# Reading the interface between a minibinder and GrpE

A cysteine sits on a β-strand in this binding site, with aromatic rings and lysines around it. It belongs to the target, the nucleotide exchange factor GrpE from Clostridium. All structures and binding effects described here are computed, and none has been measured.

Target sequence: MLSIKEELKSFKPKSINTYEIPMNDLNDILDGIQKKINNIDKASKKNSVSMEMINEEIREKNSKILELKNQLKDKLTEEEMFTEKILNILDHIDNVYIFAIKSNNNELANNINSVIKIIKDDLLQIEFEEIPTIGTIFNPKLHKCVGTITDCKRKKYEIVDVIKKGYKFKQKIIRIAHVIAIK

Starting binder: SPSNGPPMSPDVQREVDEARRIAAESGRPADIRRMDNIFDMLVDMGLMNEGDLTEDERRRIAAMRAQ

The predicted pose of the binder on its target:
């Protein structure tokens, strides 16, 4: 951009007496304008550099956000694998308990039940909890109905038996309970 | 009309689909009755509409209710 001062320097007045005072005043004004233009140009360049530094920081933060997202995804996958294995182990223990009951082996059944209580208390400390069933009302968000019983002495839709236990981990449902409800 | 209720929730739809699959694979009258009893309860609760039942299911459940 050509400065106003450079354009006016090429213009020469016709007579000194006509321009005795205005030319000096005009040059002073033009010098002041040029200084302001230079200051604006310097500030604009400084702002441009600052914007590039901010853009670089944004790119770095976005890269870190992506890395953290991937780490979180990996940890969530590991958690799902661990909770699934815990469910399988609990189901195996429940099956051994059922076998003891069906075999009328009261000593074995009592020993297994004691172990189950200890395990449930340990799991509760990490917010791994059995879904409430017997005595509650059937709720399709928590329970799967696998059978019904008619009993006029009980509340409609009351759960009266659990076929497969359901569990939550940190208030997230890992598996719904399989139940028998009153119809 | 029985079809004017809200659509089945994803949770209820999953249970209905699985109950139908089990009854179809088994073919046993006891498994079909179990399915019909579950669906009767779901309809009574308002979780399933009469229109969500197949014609055969409606017929069997109507017969069961008349007993």
């Amino acid at each position: 951009m050509l400065s106003i001062k450079e354009e006016l320097k090429s213009f020469k007045p016709k007579s000194i007496n006509t321009y005795e005072i205005p030319m000096n005043d005009l040059n002073d004004i033009l010098d002041g304008i040029q200084k302001k233009i230079n200051n604006i140009d310097k500030a604009s360049k400084k702002n441009s550099v600052s914007m590039e530094m901010i853009n670089e920081e944004i790119r770095e933060k976005n890269s870190k956000i992506l890395e953290l997202k991937n780490q979180l995804k990996d940890k969530l996958t590991e958690e799902e694998m661990f909770t699934e294995k815990i469910l399988n182990i609990l189901d195996h223990i429940d099956n051994v308990y059922i076998f003891a009951i069906k075999s009328n082996n009261n000593e074995l059944a009592n020993n297994i039940n004691s172990v189950i209580k200890i395990i449930k208390d340990d799991l509760l400390q990490i917010e791994f909890e059995e879904i409430p069933t017997i005595g509650t009302i059937f709720n399709p968000k928590l329970h799967k109905c696998v059978g019904t019983i008619t009993d006029c002495k009980r509340k409609k839709y009351e759960i009266v038996d659990v076929i497969k236990k359901g569990y939550k981990f940190k208030q997230k449902i890992i598996r719904i309970a399989h139940v028998i409800a009153i119809k | 009309s029985p079809s004017n209720g809200p659509p089945m929730s994803p949770d209820v739809q999953r249970e209905v689909d699985e109950a139908r699959r089990i009854a179809a694979e088994s073919g046993r009258p006891a498994d079909i009755r179990r399915m019909d009893n579950i669906f009767d309860m779901l309809v009574d609760m308002g979780l399933m509409n009469e229109g969500d039942l197949t014609e055969d299911e409606r017929r069997r459940i109507a017969a069961m209710r008349a007993q």

The helical binder has 67 residues, so any higher residue number belongs to the target. Each step edits the running best, initially the starting design.

## 1. D44M + M45F

On binder helix 2, Asp44 forms a salt bridge with target Lys156 and a hydrogen bond to Tyr157, while Met45 rests against Phe138 and Tyr157. The variant scores far below the start and is dropped. It has no reliable pose, but the larger, nonpolar pair may fit this patch poorly.

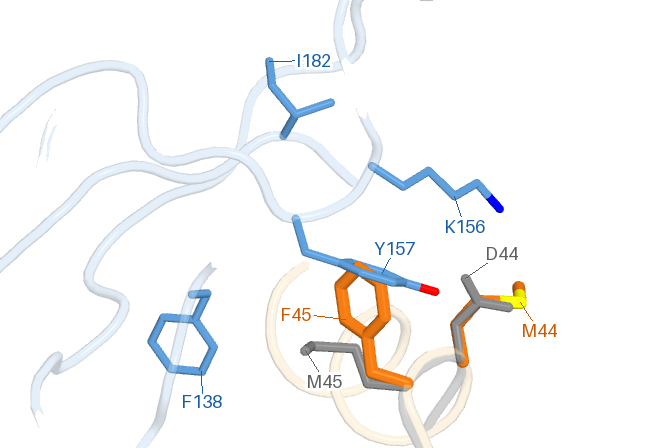
D44M + M45F laid onto the earlier pose near Phe138, Lys156, Tyr157 and Ile182, with old side chains gray, new ones orange and target residues blue. These views use one predicted model apiece and draw its polar contacts as dashes; the discussion ignores those that don't recur across predictions.

## 2. E15Y + D44S

Glu15, on helix 1, lies against Lys144, and Asp44 engages Lys156 and Tyr157. Predicted affinity is much lower, so the start stands. The binder cannot be placed with confidence, and the effects of the two edits cannot be separated.

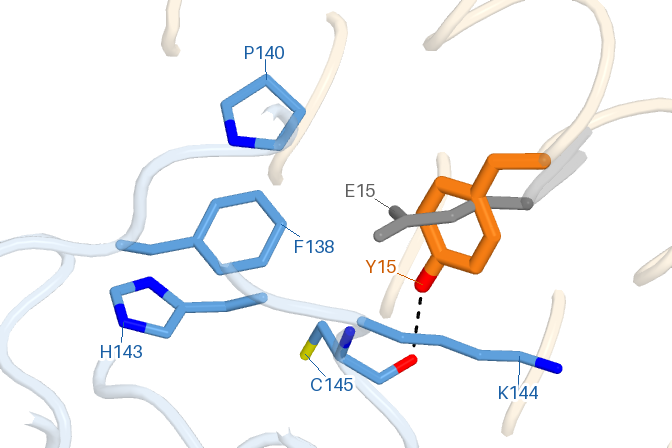
E15Y near target Pro140, His143, Lys144 and Cys145.

## 3. D11M + L42F

Asp11 on helix 1 only grazes Pro140 and Lys141, as Leu42 on helix 2 does Phe138. This variant is predicted to bind more tightly and becomes the running best. Met11 settles against Lys141 and Phe42 against Phe138, although Arg34 and Ile38 leave Gly147. Aromatic packing is a plausible gain, but either edit could contribute.

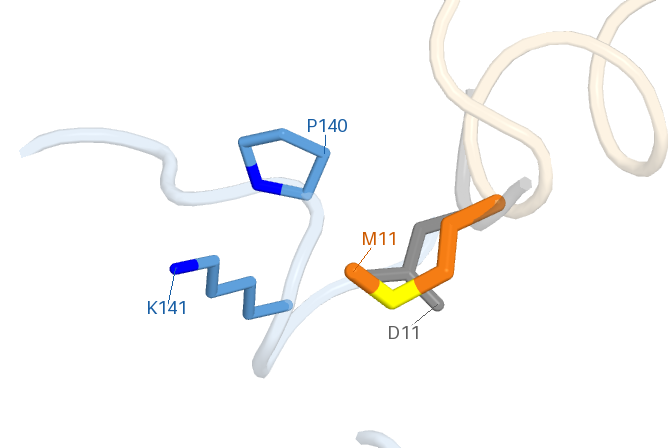
D11M beside target Pro140 and Lys141.

## 4. E15W + L47W

Glu15 contacts Lys144, and Leu47, in a binder loop, leans on Pro140. The pair is predicted to destabilize the complex greatly and is discarded. No dependable pose emerges; two indole rings may be more than this surface can accommodate.

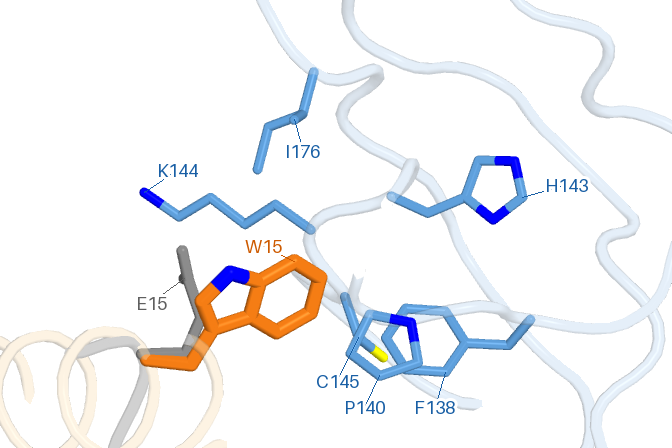
E15W laid onto the earlier pose near target Pro140, His143, Lys144 and Cys145.

## 5. E18L + M45H

Glu18 on helix 1 now just brushes Lys144, while Met45 lies across Phe138 and Tyr157. The variant scores far below the running best. Its placement is uncertain, so losing an acid near the lysine and putting a rigid ring at 45 are only candidate causes.

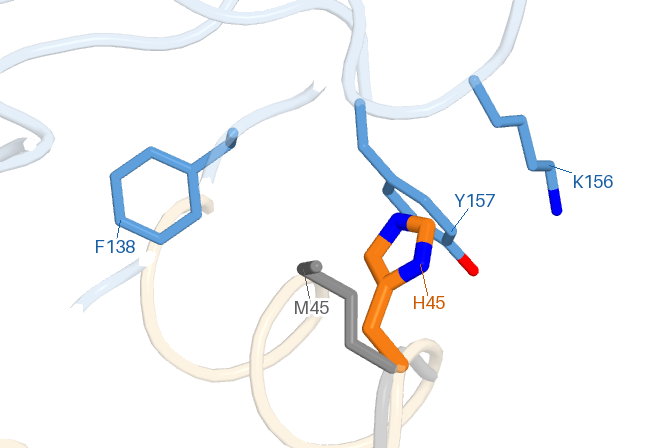
M45H laid onto the earlier pose near target Phe138, Lys156 and Tyr157.

## 6. M11D + E18D

Met11 rests on Lys141, and Glu18 makes marginal contact with Lys144. Predicted affinity is higher, and both edits carry forward. The restored Asp11 touches Pro140 and Lys141, while Asp18 and Glu15 both form salt bridges with Lys144. The shorter acid may help seat helix 1 against that lysine. Met11 appears dispensable, which points toward Phe42 as the useful edit in step 3.

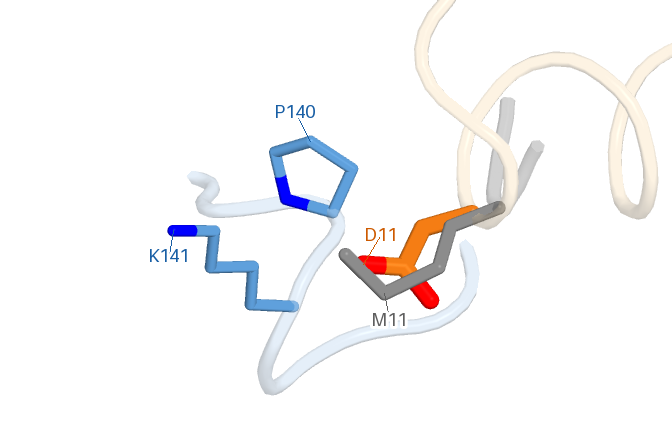
M11D beside target Pro140 and Lys141.

## 7. E15L + D18Y

Glu15 and Asp18 share Lys144 as their salt-bridge partner. With both replaced, the design is predicted to bind far more weakly and is set aside. There is no trustworthy pose to inspect, but leucine and tyrosine are probably poor matches for this polar patch.

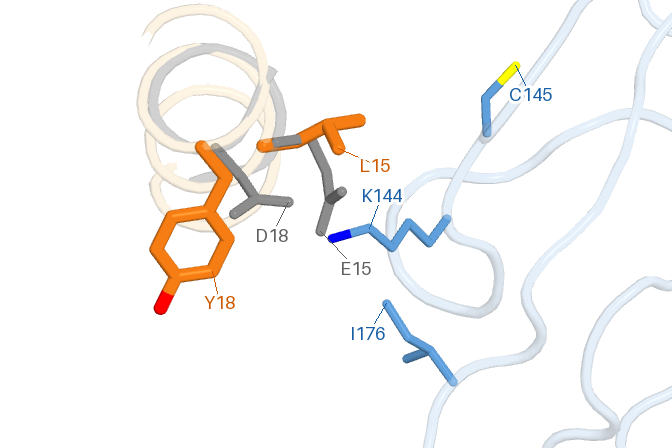
E15L + D18Y laid onto the earlier pose near target Lys144, Cys145 and Ile176.

## 8. M45F + M64Y

Met45 contacts Phe138 and Tyr157, whereas Met64 on helix 3 scarcely reaches Lys183. The result scores below the running best. Phe45 keeps both partners and adds Ile137, and Tyr64 makes no lasting contact. Ile38 gains Gly147 and Phe42 gains Cys145, but Met41 loses Phe138. The ring at 45 may disturb its neighbor's packing, a cost that added contacts need not repay.

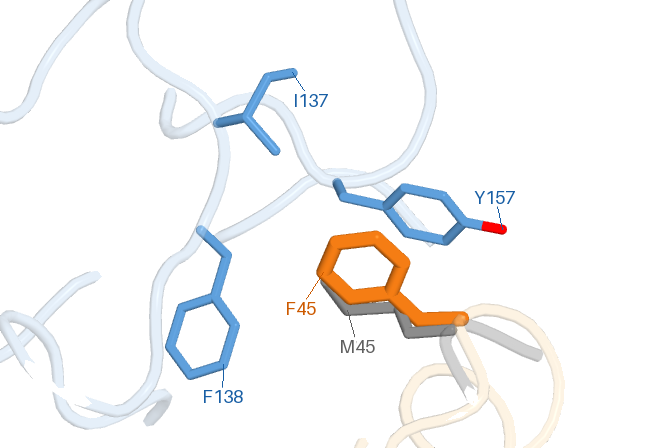
M45F among target Ile137, Phe138 and Tyr157.

## 9. D11M + M45W

Asp11 lies against Pro140 and Lys141, and Met45 against Phe138 and Tyr157. Predicted affinity is far lower, and neither edit is kept. The pose is unresolved. Since Met11 was tolerated in step 3, the bulky tryptophan is the likelier cause.

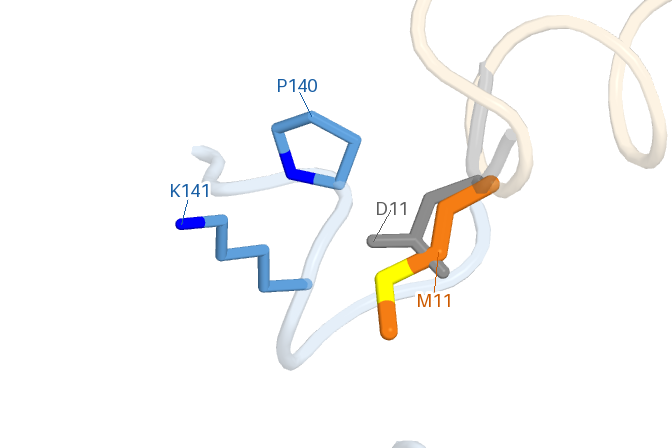
D11M laid onto the earlier pose beside target Pro140 and Lys141.

## 10. D40N + F42L

On helix 2, Asp40 forms a salt bridge with Lys183, and Phe42 meets Phe138. These edits are predicted to destabilize the complex severely, leaving the running best unchanged. No convincing pose remains. Losing the aromatic contact may matter, though this step does not separate it from losing the charge.

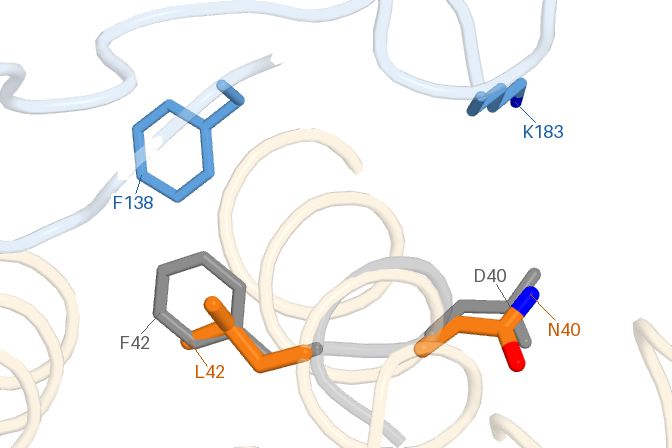
D40N + F42L with target Phe138 and Lys183.

## 11. E15Q + E55G

Glu15 lies along Lys144 and pairs with its charge; Glu55 on helix 3 has no consistent target partner. The variant scores above the running best and replaces it. Gln15 stays against Lys144 and hydrogen-bonds to the backbone of Pro140, His143 and Cys145. Phe42 also reaches Cys145, while Gly55 remains unengaged. Unlike a carboxylate, an amide can donate hydrogen bonds as well as accept them, which plausibly explains the gain, although E15Q is not tested alone.

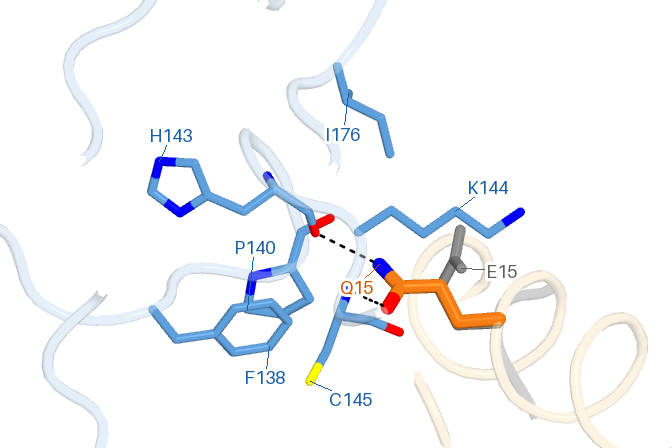
E15Q near target Pro140, His143, Lys144 and Cys145.

## 12. D11E + M45Q

Asp11 touches Pro140 and Lys141, and Met45 spans Phe138 and Tyr157. Predicted affinity is essentially unchanged, so the running best stays. Glu11 keeps the same partners, while Gln45 rests on Tyr157 and hydrogen-bonds to the Phe138 backbone. A flexible, unbranched side chain may matter more at 45 than hydrophobicity.

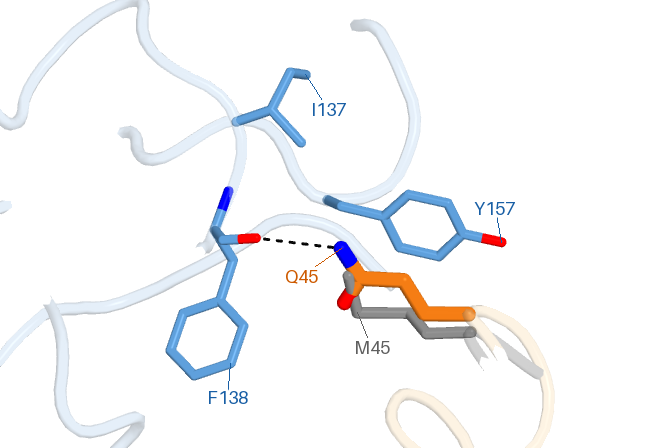
M45Q among target Ile137, Phe138 and Tyr157.

## 13. Q15N + I38R

Gln15 bonds to the target backbone around Lys144, and Ile38 on helix 2 covers Cys145 and Val146. The variant is predicted to bind much more weakly and is dropped. Asn15 retains the bond to Cys145 but loses those to Pro140 and His143, presumably because it is shorter. Arg38 keeps isoleucine's partners, adds Gly147 and bonds to the Cys145 backbone, yet Arg34 loses Val146 and Met41 trades Phe138 for Thr148. Poor reach and disturbed packing could both contribute.

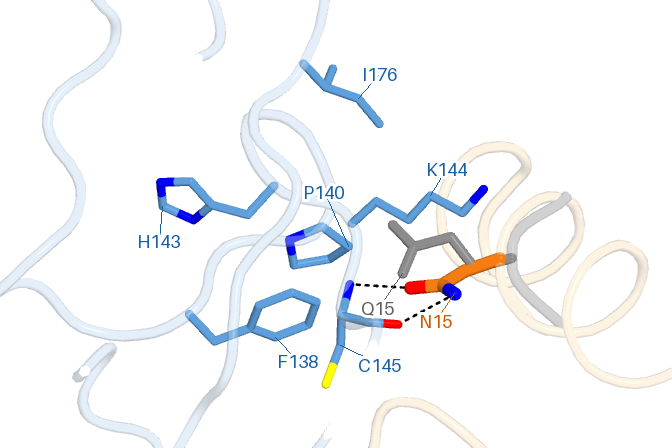
Q15N near target Pro140, His143, Lys144 and Cys145.

## 14. D11V + D40I

Asp11 contacts Pro140 and Lys141, while Asp40 pairs with Lys183. The design scores about level with the running best and is not adopted. Val11 keeps only Pro140, and Ile40 hardly reaches Lys183. Asn37 loses its hydrogen bond to Lys183, and Asp44 loses its salt bridge and a hydrogen bond to Tyr157. The contacts do not explain the tie, though such polar interactions may be worth little when water competes for them.

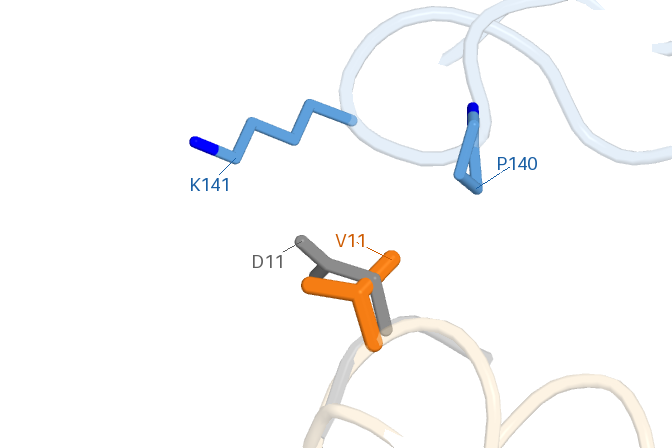
D11V beside target Pro140 and Lys141.

## 15. D11Y + D18E

Asp11 sits against Pro140 and Lys141, and Asp18 forms a salt bridge with Lys144. Predicted binding is about the same, and the running best is retained. Tyr11 and Glu18 preserve those contacts, suggesting that position 11 is permissive and that either acid can serve at 18 in this background.

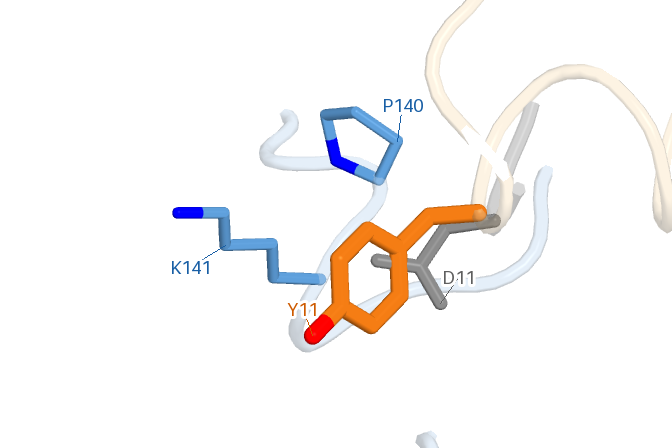
D11Y beside target Pro140 and Lys141.

## 16. M41G + D44I

Met41 on helix 2 nestles among Phe138, Cys145, Tyr157, Ala181 and Lys183, while Asp44 engages Lys156 and Tyr157. The variant scores far below the running best. The binder adopts a different pose, with Gly41 skimming Phe138 and Pro140 and Ile44 against Cys145. Removing methionine probably empties the center of the interface, though glycine's weak helix propensity and the edit at 44 may add to the loss.

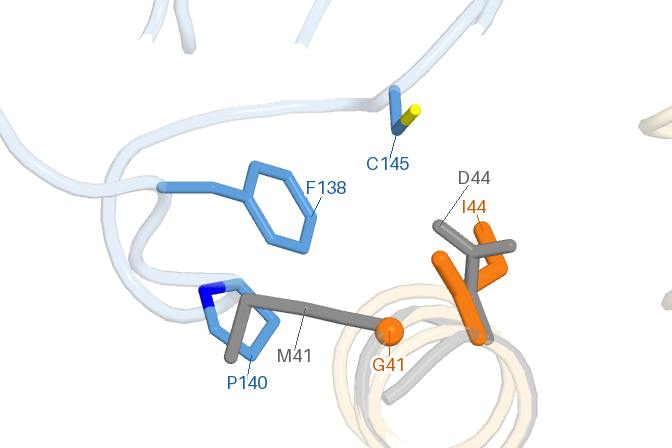
M41G + D44I near target Phe138, Pro140 and Cys145, with the old binder laid onto the new pose.

## What this target wants from a binder

The best design overall is that of step 11. It differs from the start by E15Q + E18D + L42F + E55G, scores far above it and has a confidently predicted interface.

Final binder: SPSNGPPMSPDVQRQVDDARRIAAESGRPADIRRMDNIFDMFVDMGLMNEGDLTGDERRRIAAMRAQ

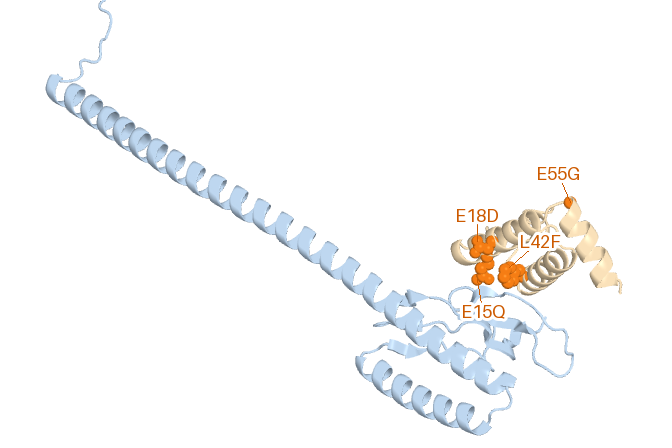
The final complex, with the target pale blue, the binder pale orange and side chains that differ from the start as orange spheres.

The predictions favor a hydrophobic center on binder helix 2: Ile38 over target Cys145 and Val146, Met41 among Phe138, Cys145 and Tyr157, and Phe42 against Phe138. Beside them, position 45 suits a flexible methionine or glutamine, while Val12 and Leu47 cover Pro140.

On helix 1, they favor Gln15, whose amide reaches the target backbone, and an acid at 18 facing Lys144. Position 11 accepts varied side chains, and the Asp40 salt bridge appears dispensable in at least one background. Asp44 is prudent to keep: every variant replacing it scores far lower, although its salt bridge alone seems not to explain why.

The predictions disfavor rings at 45, aromatic residues, leucine or the shorter asparagine at 15, arginine at 38, glycine at 41 and tryptophan at 47. Each of these was tried alongside another edit, so the warnings are firmest where the pattern repeats, at positions 15, 44 and 45.